Engineer: The site on this FMN-dependent dehydrogenase from Microbacteriaceae sets nonpolar side chains beside a strand edge with polar backbone groups. How does a binder cover the first while finding hydrogen-bond partners for the second?

The target sequence is: MPSYRITITIGALRPGVKPEQVLPAATEAAAALTTVEAFDLGIVAGAPRIVIRFTADDESVARRVAVHVIQATHAVAEALHPKLTRRDGGRWYVVR

The starting 85-residue minibinder is: MSEEERRRAENERNLARIEEVARILRREFERRVREEVAKVGGDEEAAARIHANLALKFLNDLFAFLYNLWAAGGIDDELHISVDA

Folding the sequences together gives this model.
Amino acid sequence: MPSYRITITIGALRPGVKPEQVLPAATEAAAALTTVEAFDLGIVAGAPRIVIRFTADDESVARRVAVHVIQATHAVAEALHPKLTRRDGGRWYVVR
Amino acid sequence: MSEEERRRAENERNLARIEEVARILRREFERRVREEVAKVGGDEEAAARIHANLALKFLNDLFAFLYNLWAAGGIDDELHISVDA
């Protein structure tokens, strides 16, 4: 089963939201639809970034997972520059 | 020391703080996994749930620390931390 990554840059928190609420919202959304393989956190280009690696049977499923994660993240914080990638040959390629 | 040099020094200190916090939290996460998994005596499904729950707690604590330091203007370099689920 192919591996995908959904990468989201995290901006301002919604009013009343604490940083501790961001990861659970995103990860629970992914886990509701698929198997989560790994997580990545970082600061990239001067902003916080979360990455969730997950499996999906095909791109259609992966897009549904990505949209769900993005929406759940948006509920708690600005979800900026979302990017879906697929693992192929040891490299990660953008999925449109 | 120039203003730019002061900002670089502060940024380096903040990155070192994040790395130290991540190291401490990862060590505690790994210790808790060993302890809790040992209690379920080879039950692979229970062990996987324990690992996943503790991994999320580690990531959540680290993200909260990282976000708060970023919001205070303390970081402008790259940092990457990964955890298997």

Analyst: It lays its second helix across the nonpolar surface and pairs a short strand with the target's. All structures and binding effects here are computed predictions, not measurements. Each round makes substitutions in the incumbent, the best binder so far, and is judged against it.

Engineer: What happens to binding with L59E and V83T together?

Analyst: It likely goes down. Binder L59 lies against target F39 and L41, whereas glutamate keeps only F39. T83 still hydrogen-bonds to the target's F39 backbone, but binder A85 loses its backbone bond to target E37. Added polarity probably suits this surface poorly, though neither substitution can be blamed alone.

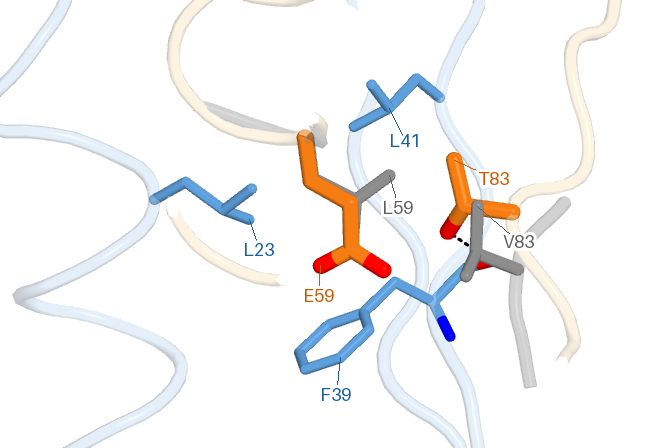
L59E and V83T are shown with old side chains gray, new ones orange, and target L23, F39 and L41 blue. Throughout, dashed lines are the polar contacts of just the one model drawn; a bond that most other predictions lack is treated as absent in the text.

Engineer: Does F63Y leave binding unchanged?

Analyst: No, predicted binding goes down. From the binder's helix, F63 reaches among target I10, P19, V22, L23, L41 and I50. The variant has no reliable placement, but tyrosine's hydroxyl would plausibly give up water there without gaining a polar partner.

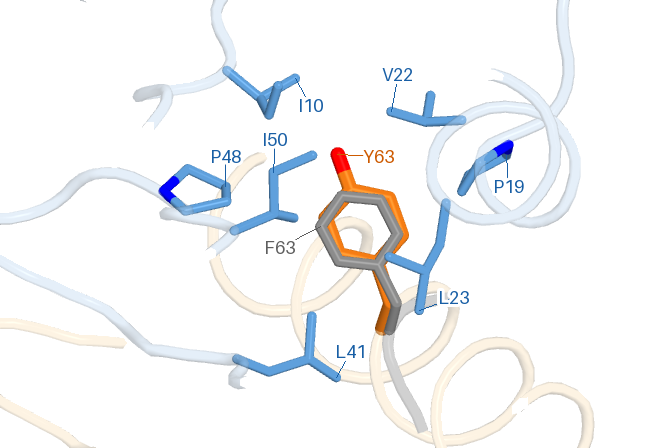
F63Y is shown among target I10, P19, V22, L23, L41 and I50.

Engineer: Is I81W predicted to strengthen or weaken binding?

Analyst: Neither; predicted binding stays about the same, so I81 stays. Both residues join the binder's strand to target L41 through the backbone, which may be why the larger ring is tolerated. Binder W70 loses contact with target I43 at no evident cost.

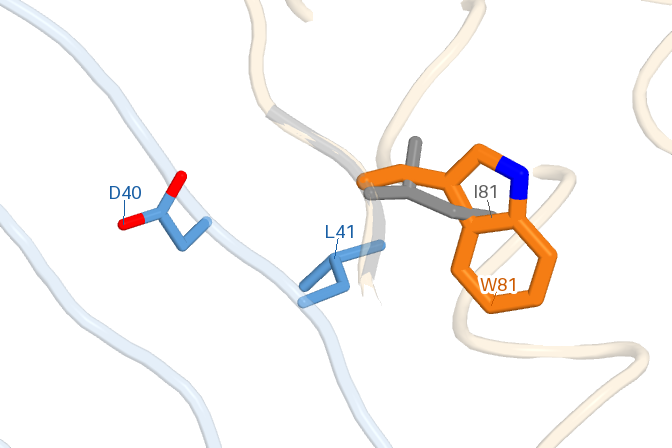
I81W is shown beside target D40 and L41.

Engineer: Does V83K disrupt association with the target?

Analyst: Yes, association is predicted to suffer. Binder V83 pairs with the backbone of target F39, and the lysine variant cannot be placed with confidence. Valine's branching near the backbone favors strands, so a flexible, charged replacement may support that pairing less well.

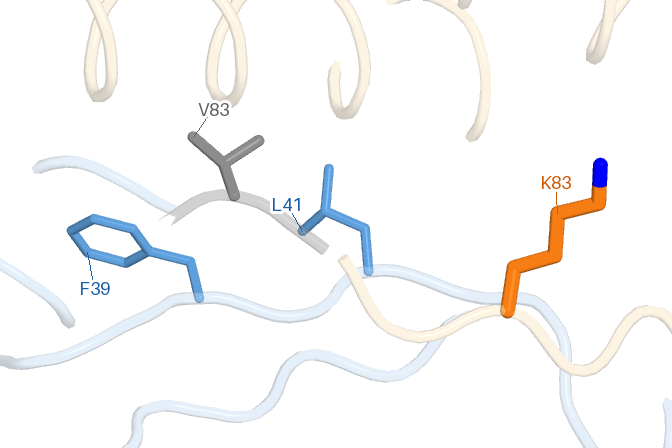
V83K is laid onto the incumbent's pose beside target F39 and L41.

Engineer: Does I81N undermine what the incumbent already does well?

Analyst: Yes, it is expected to weaken binding. The modelled arrangement is too uncertain to say whether the bond to target L41 survives. Since isoleucine and tryptophan both serve, this strand position seems to prefer nonpolar bulk to a small polar amide.

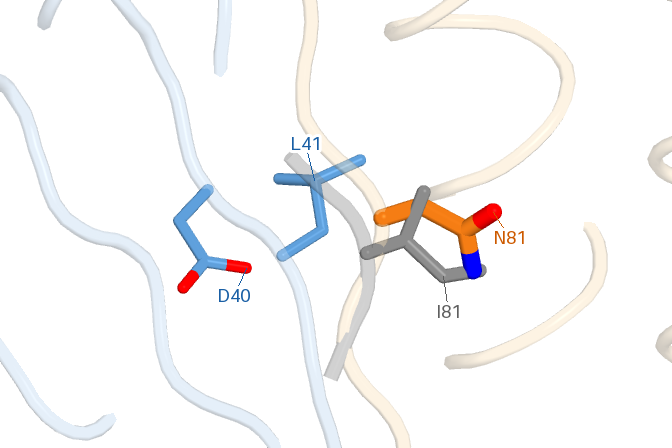
I81N is shown with target D40 and L41.

Engineer: How should F63Y with L66F affect complex formation?

Analyst: It is predicted to be strongly disfavored. In the incumbent, F63 occupies the target's nonpolar pocket and L66 meets target I43; the variant's contacts are unresolved. The drop exceeds that for F63Y alone, suggesting that another ring one helical turn away adds crowding.

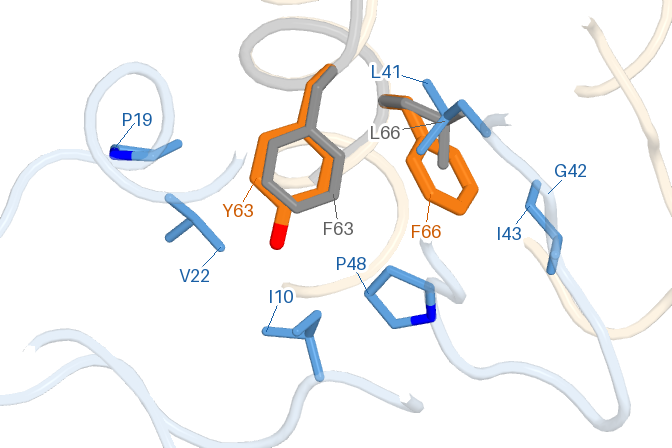
F63Y and L66F are shown with target I10, V22, L41, G42 and I43.

Engineer: What happens to binding in the F63D variant?

Analyst: It likely falls sharply, and no dependable bound structure emerges. Aspartate removes the ring that touches target I10, V22 and I50 and offers a short, charged group instead. That probably leaves the pocket underfilled and makes burial costly.

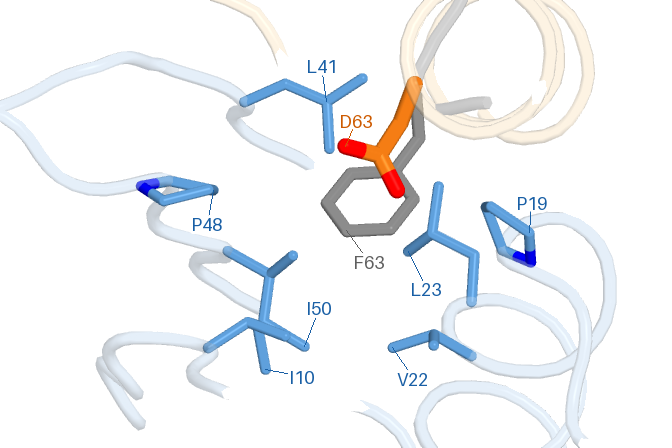
F63D is laid onto the incumbent's pose among target I10, V22, L41 and I50.

Engineer: Does L56V leave binding unchanged?

Analyst: Yes, predicted binding is about the same, and L56 is kept. This helix residue rests against target T27, which the shorter valine only grazes. That contact apparently contributes little.

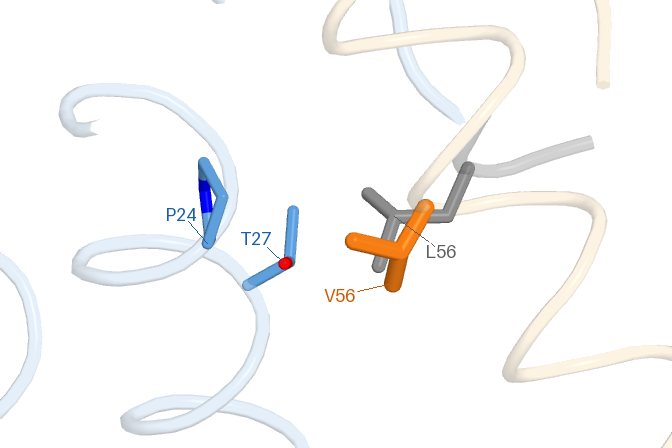
L56V is shown near target P24 and T27.

Engineer: Should N60S strengthen or weaken binding?

Analyst: It is predicted to strengthen it, and S60 joins the incumbent. Both residues touch target P24, but the neighbors shift. Binder L59 takes over target L23 from binder F63, which gains target P48, while binder A64 gains target P19. The smaller serine may let the helix settle more snugly.

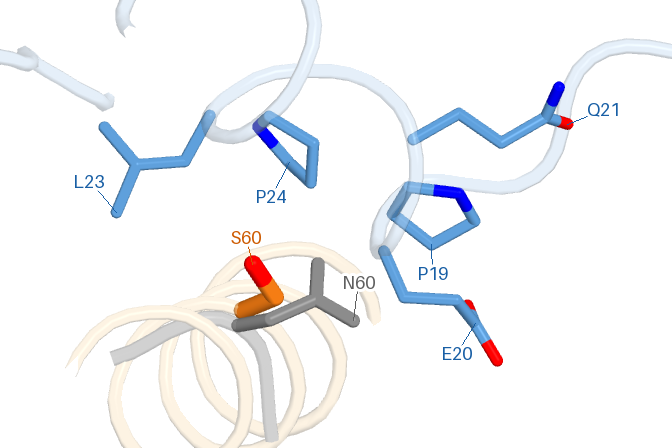
N60S is shown with target P19, E20, L23 and P24.

Engineer: Does L66M disrupt association?

Analyst: No, modelled association is essentially unaffected, so L66 remains. Leucine only brushes target G42 and I43, whereas methionine lies against both and reaches target L41. The cost of ordering a flexible side chain may offset the extra contact.

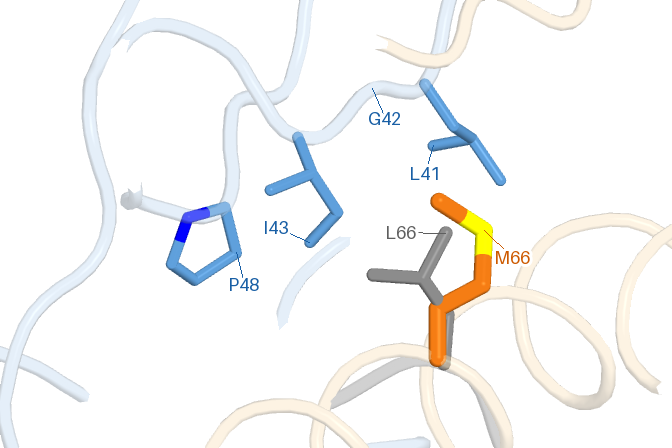
L66M is shown beside target L41, G42 and I43.

Engineer: Does L62R undermine the incumbent's hold?

Analyst: Yes, predicted binding weakens. Binder L62 covers target L41 from the helix, while arginine finds no stable partner. Binder L79 also loses its backbone bond to target I43, so replacing this nonpolar contact with a charge may unsettle the strand as well.

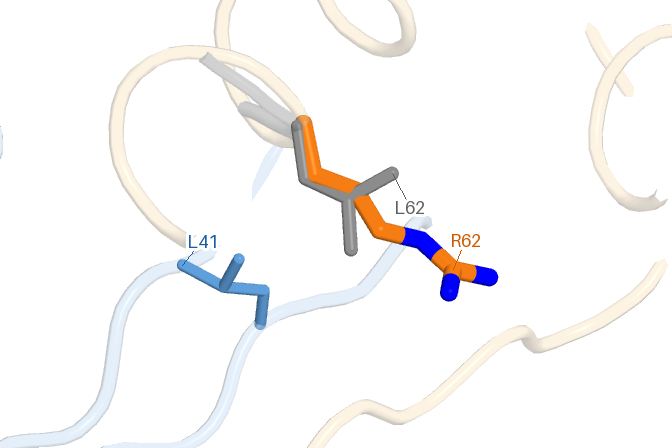
L62R is shown with target L41.

Engineer: What is the prediction for complex formation with L66I and D76V?

Analyst: It is predicted to be strongly favored, and both carry forward. I66 meets target I43 more fully than leucine does. In the binder's loop, D76 has no lasting target contact, but valine reaches target I43 too, and binder D77 gains a backbone bond to target G46. Binder W70, I75 and E78 release target A47, I43 and V44, respectively. The loop seems to rearrange around a nonpolar contact, though this round cannot divide the credit.

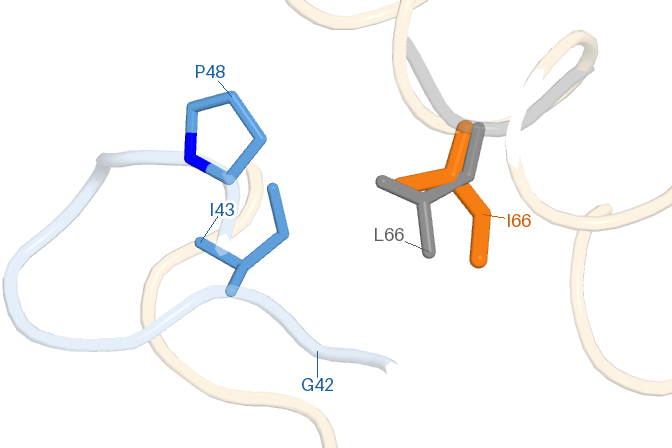
L66I is shown with target G42, I43 and P48.

Engineer: Is L79F predicted to strengthen or weaken binding?

Analyst: Binding likely goes up, and F79 enters the incumbent. It keeps the strand's backbone bond to target I43 but loses leucine's packing there, while binder H80 now touches and hydrogen-bonds to target D40. The benefit may be indirect, since the ring's own contacts do not explain it.

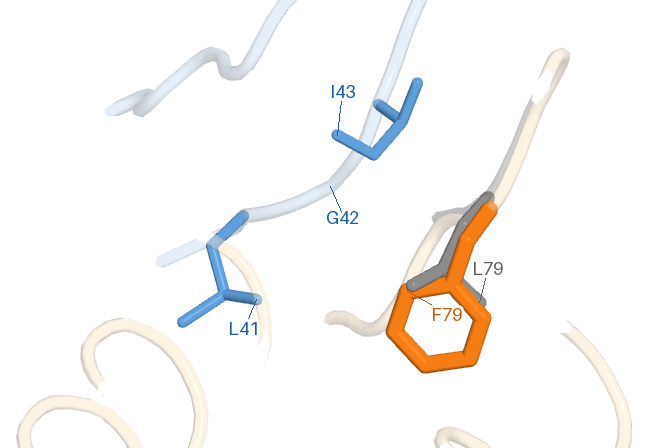
L79F is shown alongside target L41, G42 and I43.

Engineer: Does D77E leave binding unchanged?

Analyst: Yes, essentially unchanged in the prediction, so D77 stays. Either acid links the binder's loop to target A45 and G46 through backbone hydrogen bonds, which presumably makes side-chain length unimportant.

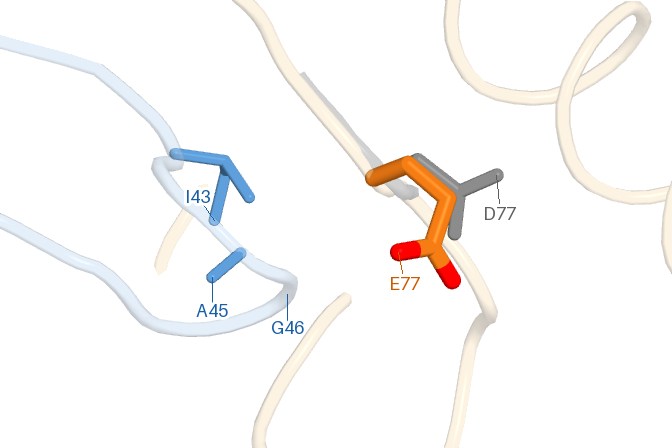
D77E is shown near target I43, A45 and G46.

Engineer: Would A85L strengthen or weaken binding?

Analyst: Neither; computed binding holds about level, and A85 is retained. At the binder's end, both residues touch target V36, E37 and F39 and bond to the E37 backbone, so leucine finds no new partner. Binder S82 gains a bond to the target's F39 backbone, while binder H80 lets go of target D40.

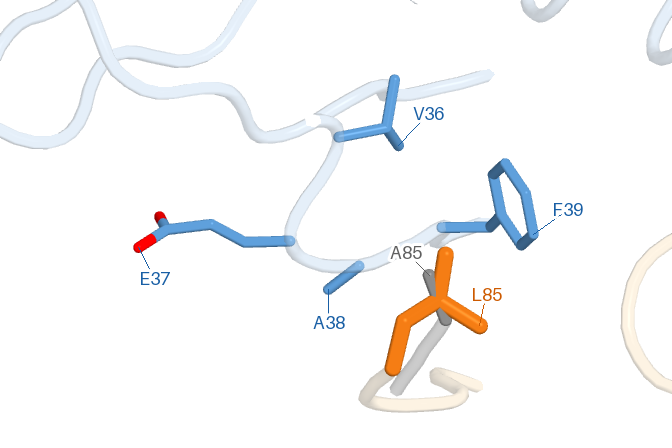
A85L is shown with target V36, E37, A38 and F39.

Engineer: Do L56I and S82E together disrupt association?

Analyst: No, predicted association is about the same, and neither is kept. I56 retains target P24 and F39 but gives up L23 and T27. Binder S82 hydrogen-bonds to target D40; glutamate instead forms salt bridges with target R5 and R53 while sitting near D40's like charge. Binder H80 switches from target D40 to R49. These gains and losses may cancel.

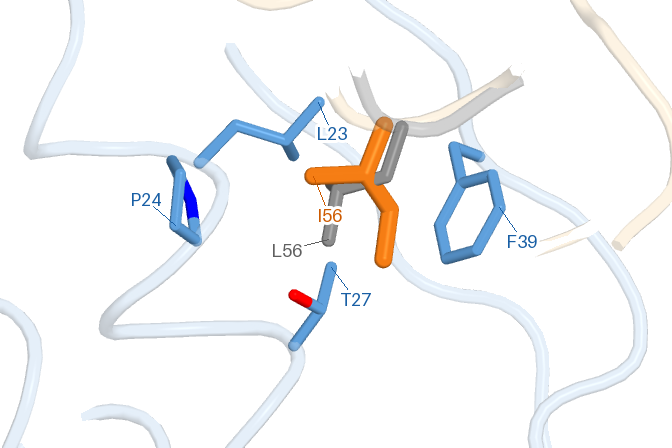
L56I is shown among target L23, P24, T27 and F39.

Engineer: Does F63Y undermine what the present incumbent does well?

Analyst: Yes, it is again predicted to weaken binding. Tyrosine occupies much the same pocket, trading target P48 for P19, but makes no hydrogen bond to the target. Binder Y67 also loses target I10 and P48. An unsatisfied hydroxyl that disturbs its neighbor could account for this.

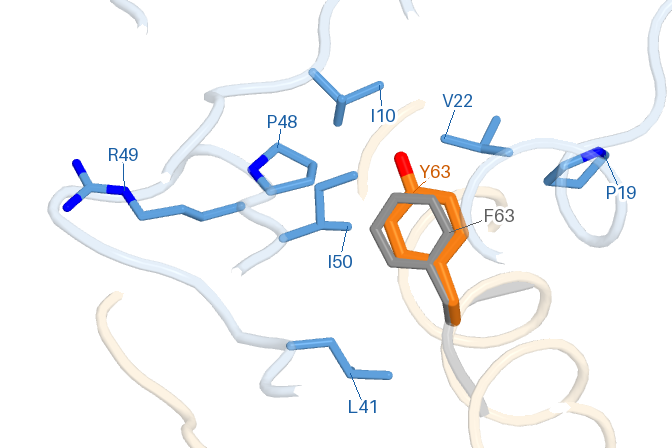
F63Y is shown with target I10, P19, V22, L41, P48 and I50.

Engineer: What should I66L do to complex formation?

Analyst: It is predicted to leave it about the same, so I66 stays. Leucine touches target L41 and G42 in place of I43. Because restoring it has so little effect, D76V probably supplies most of the earlier joint gain, although F79 is now present too.

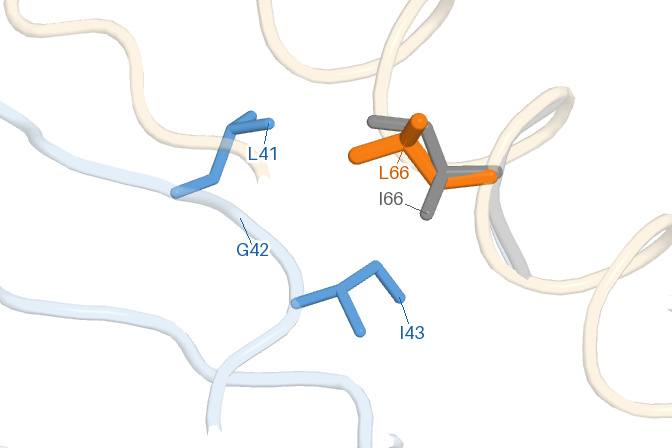
I66L is shown beside target L41, G42 and I43.

Engineer: Which design ranks best overall?

Analyst: The one carrying N60S, L66I, D76V and L79F. It is predicted to bind far better than the start, with a confidently modelled interface.

Its sequence is: MSEEERRRAENERNLARIEEVARILRREFERRVREEVAKVGGDEEAAARIHANLALKFLSDLFAFIYNLWAAGGIVDEFHISVDA

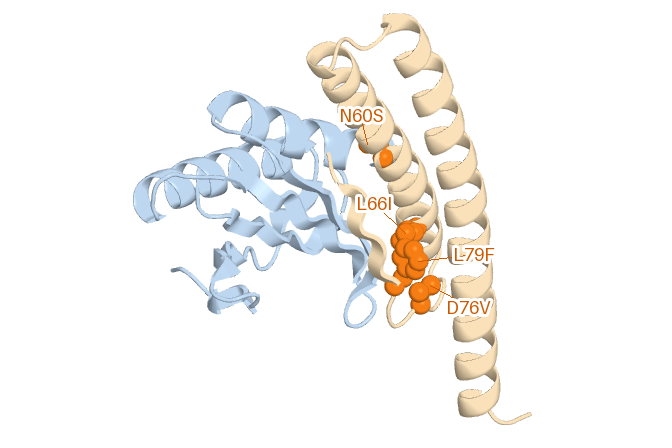
The whole final complex is shown with the target pale blue, the binder pale orange, and side chains that differ from the start as orange spheres.

Engineer: What does this target want from a binder?

Analyst: The predictions favor a largely nonpolar helix face. Phenylalanine at binder position 63 fills the pocket around target I10, V22 and I50, and leucines at binder positions 59 and 62 cover target L41. Binder Y67 and W70 add ring contacts and hydrogen bonds to the target's backbone, though neither is varied here. Small serine is preferred to asparagine at binder position 60, while 66 accepts leucine, isoleucine or methionine.

Beyond the helix, they favor a nonpolar residue such as valine at binder position 76, against target I43, and backbone pairing through binder positions 77, 79, 81, 83 and 85. That stretch does well with phenylalanine at 79, nonpolar bulk at 81 and valine at 83. Longer side chains at 77 or 85 bring no computed gain. The things to avoid in the binder are a hydroxyl or charge at 63, a charge at 62 or 83, a small polar residue at 81 and, less certainly, a charge at 59 or an aromatic ring at 66.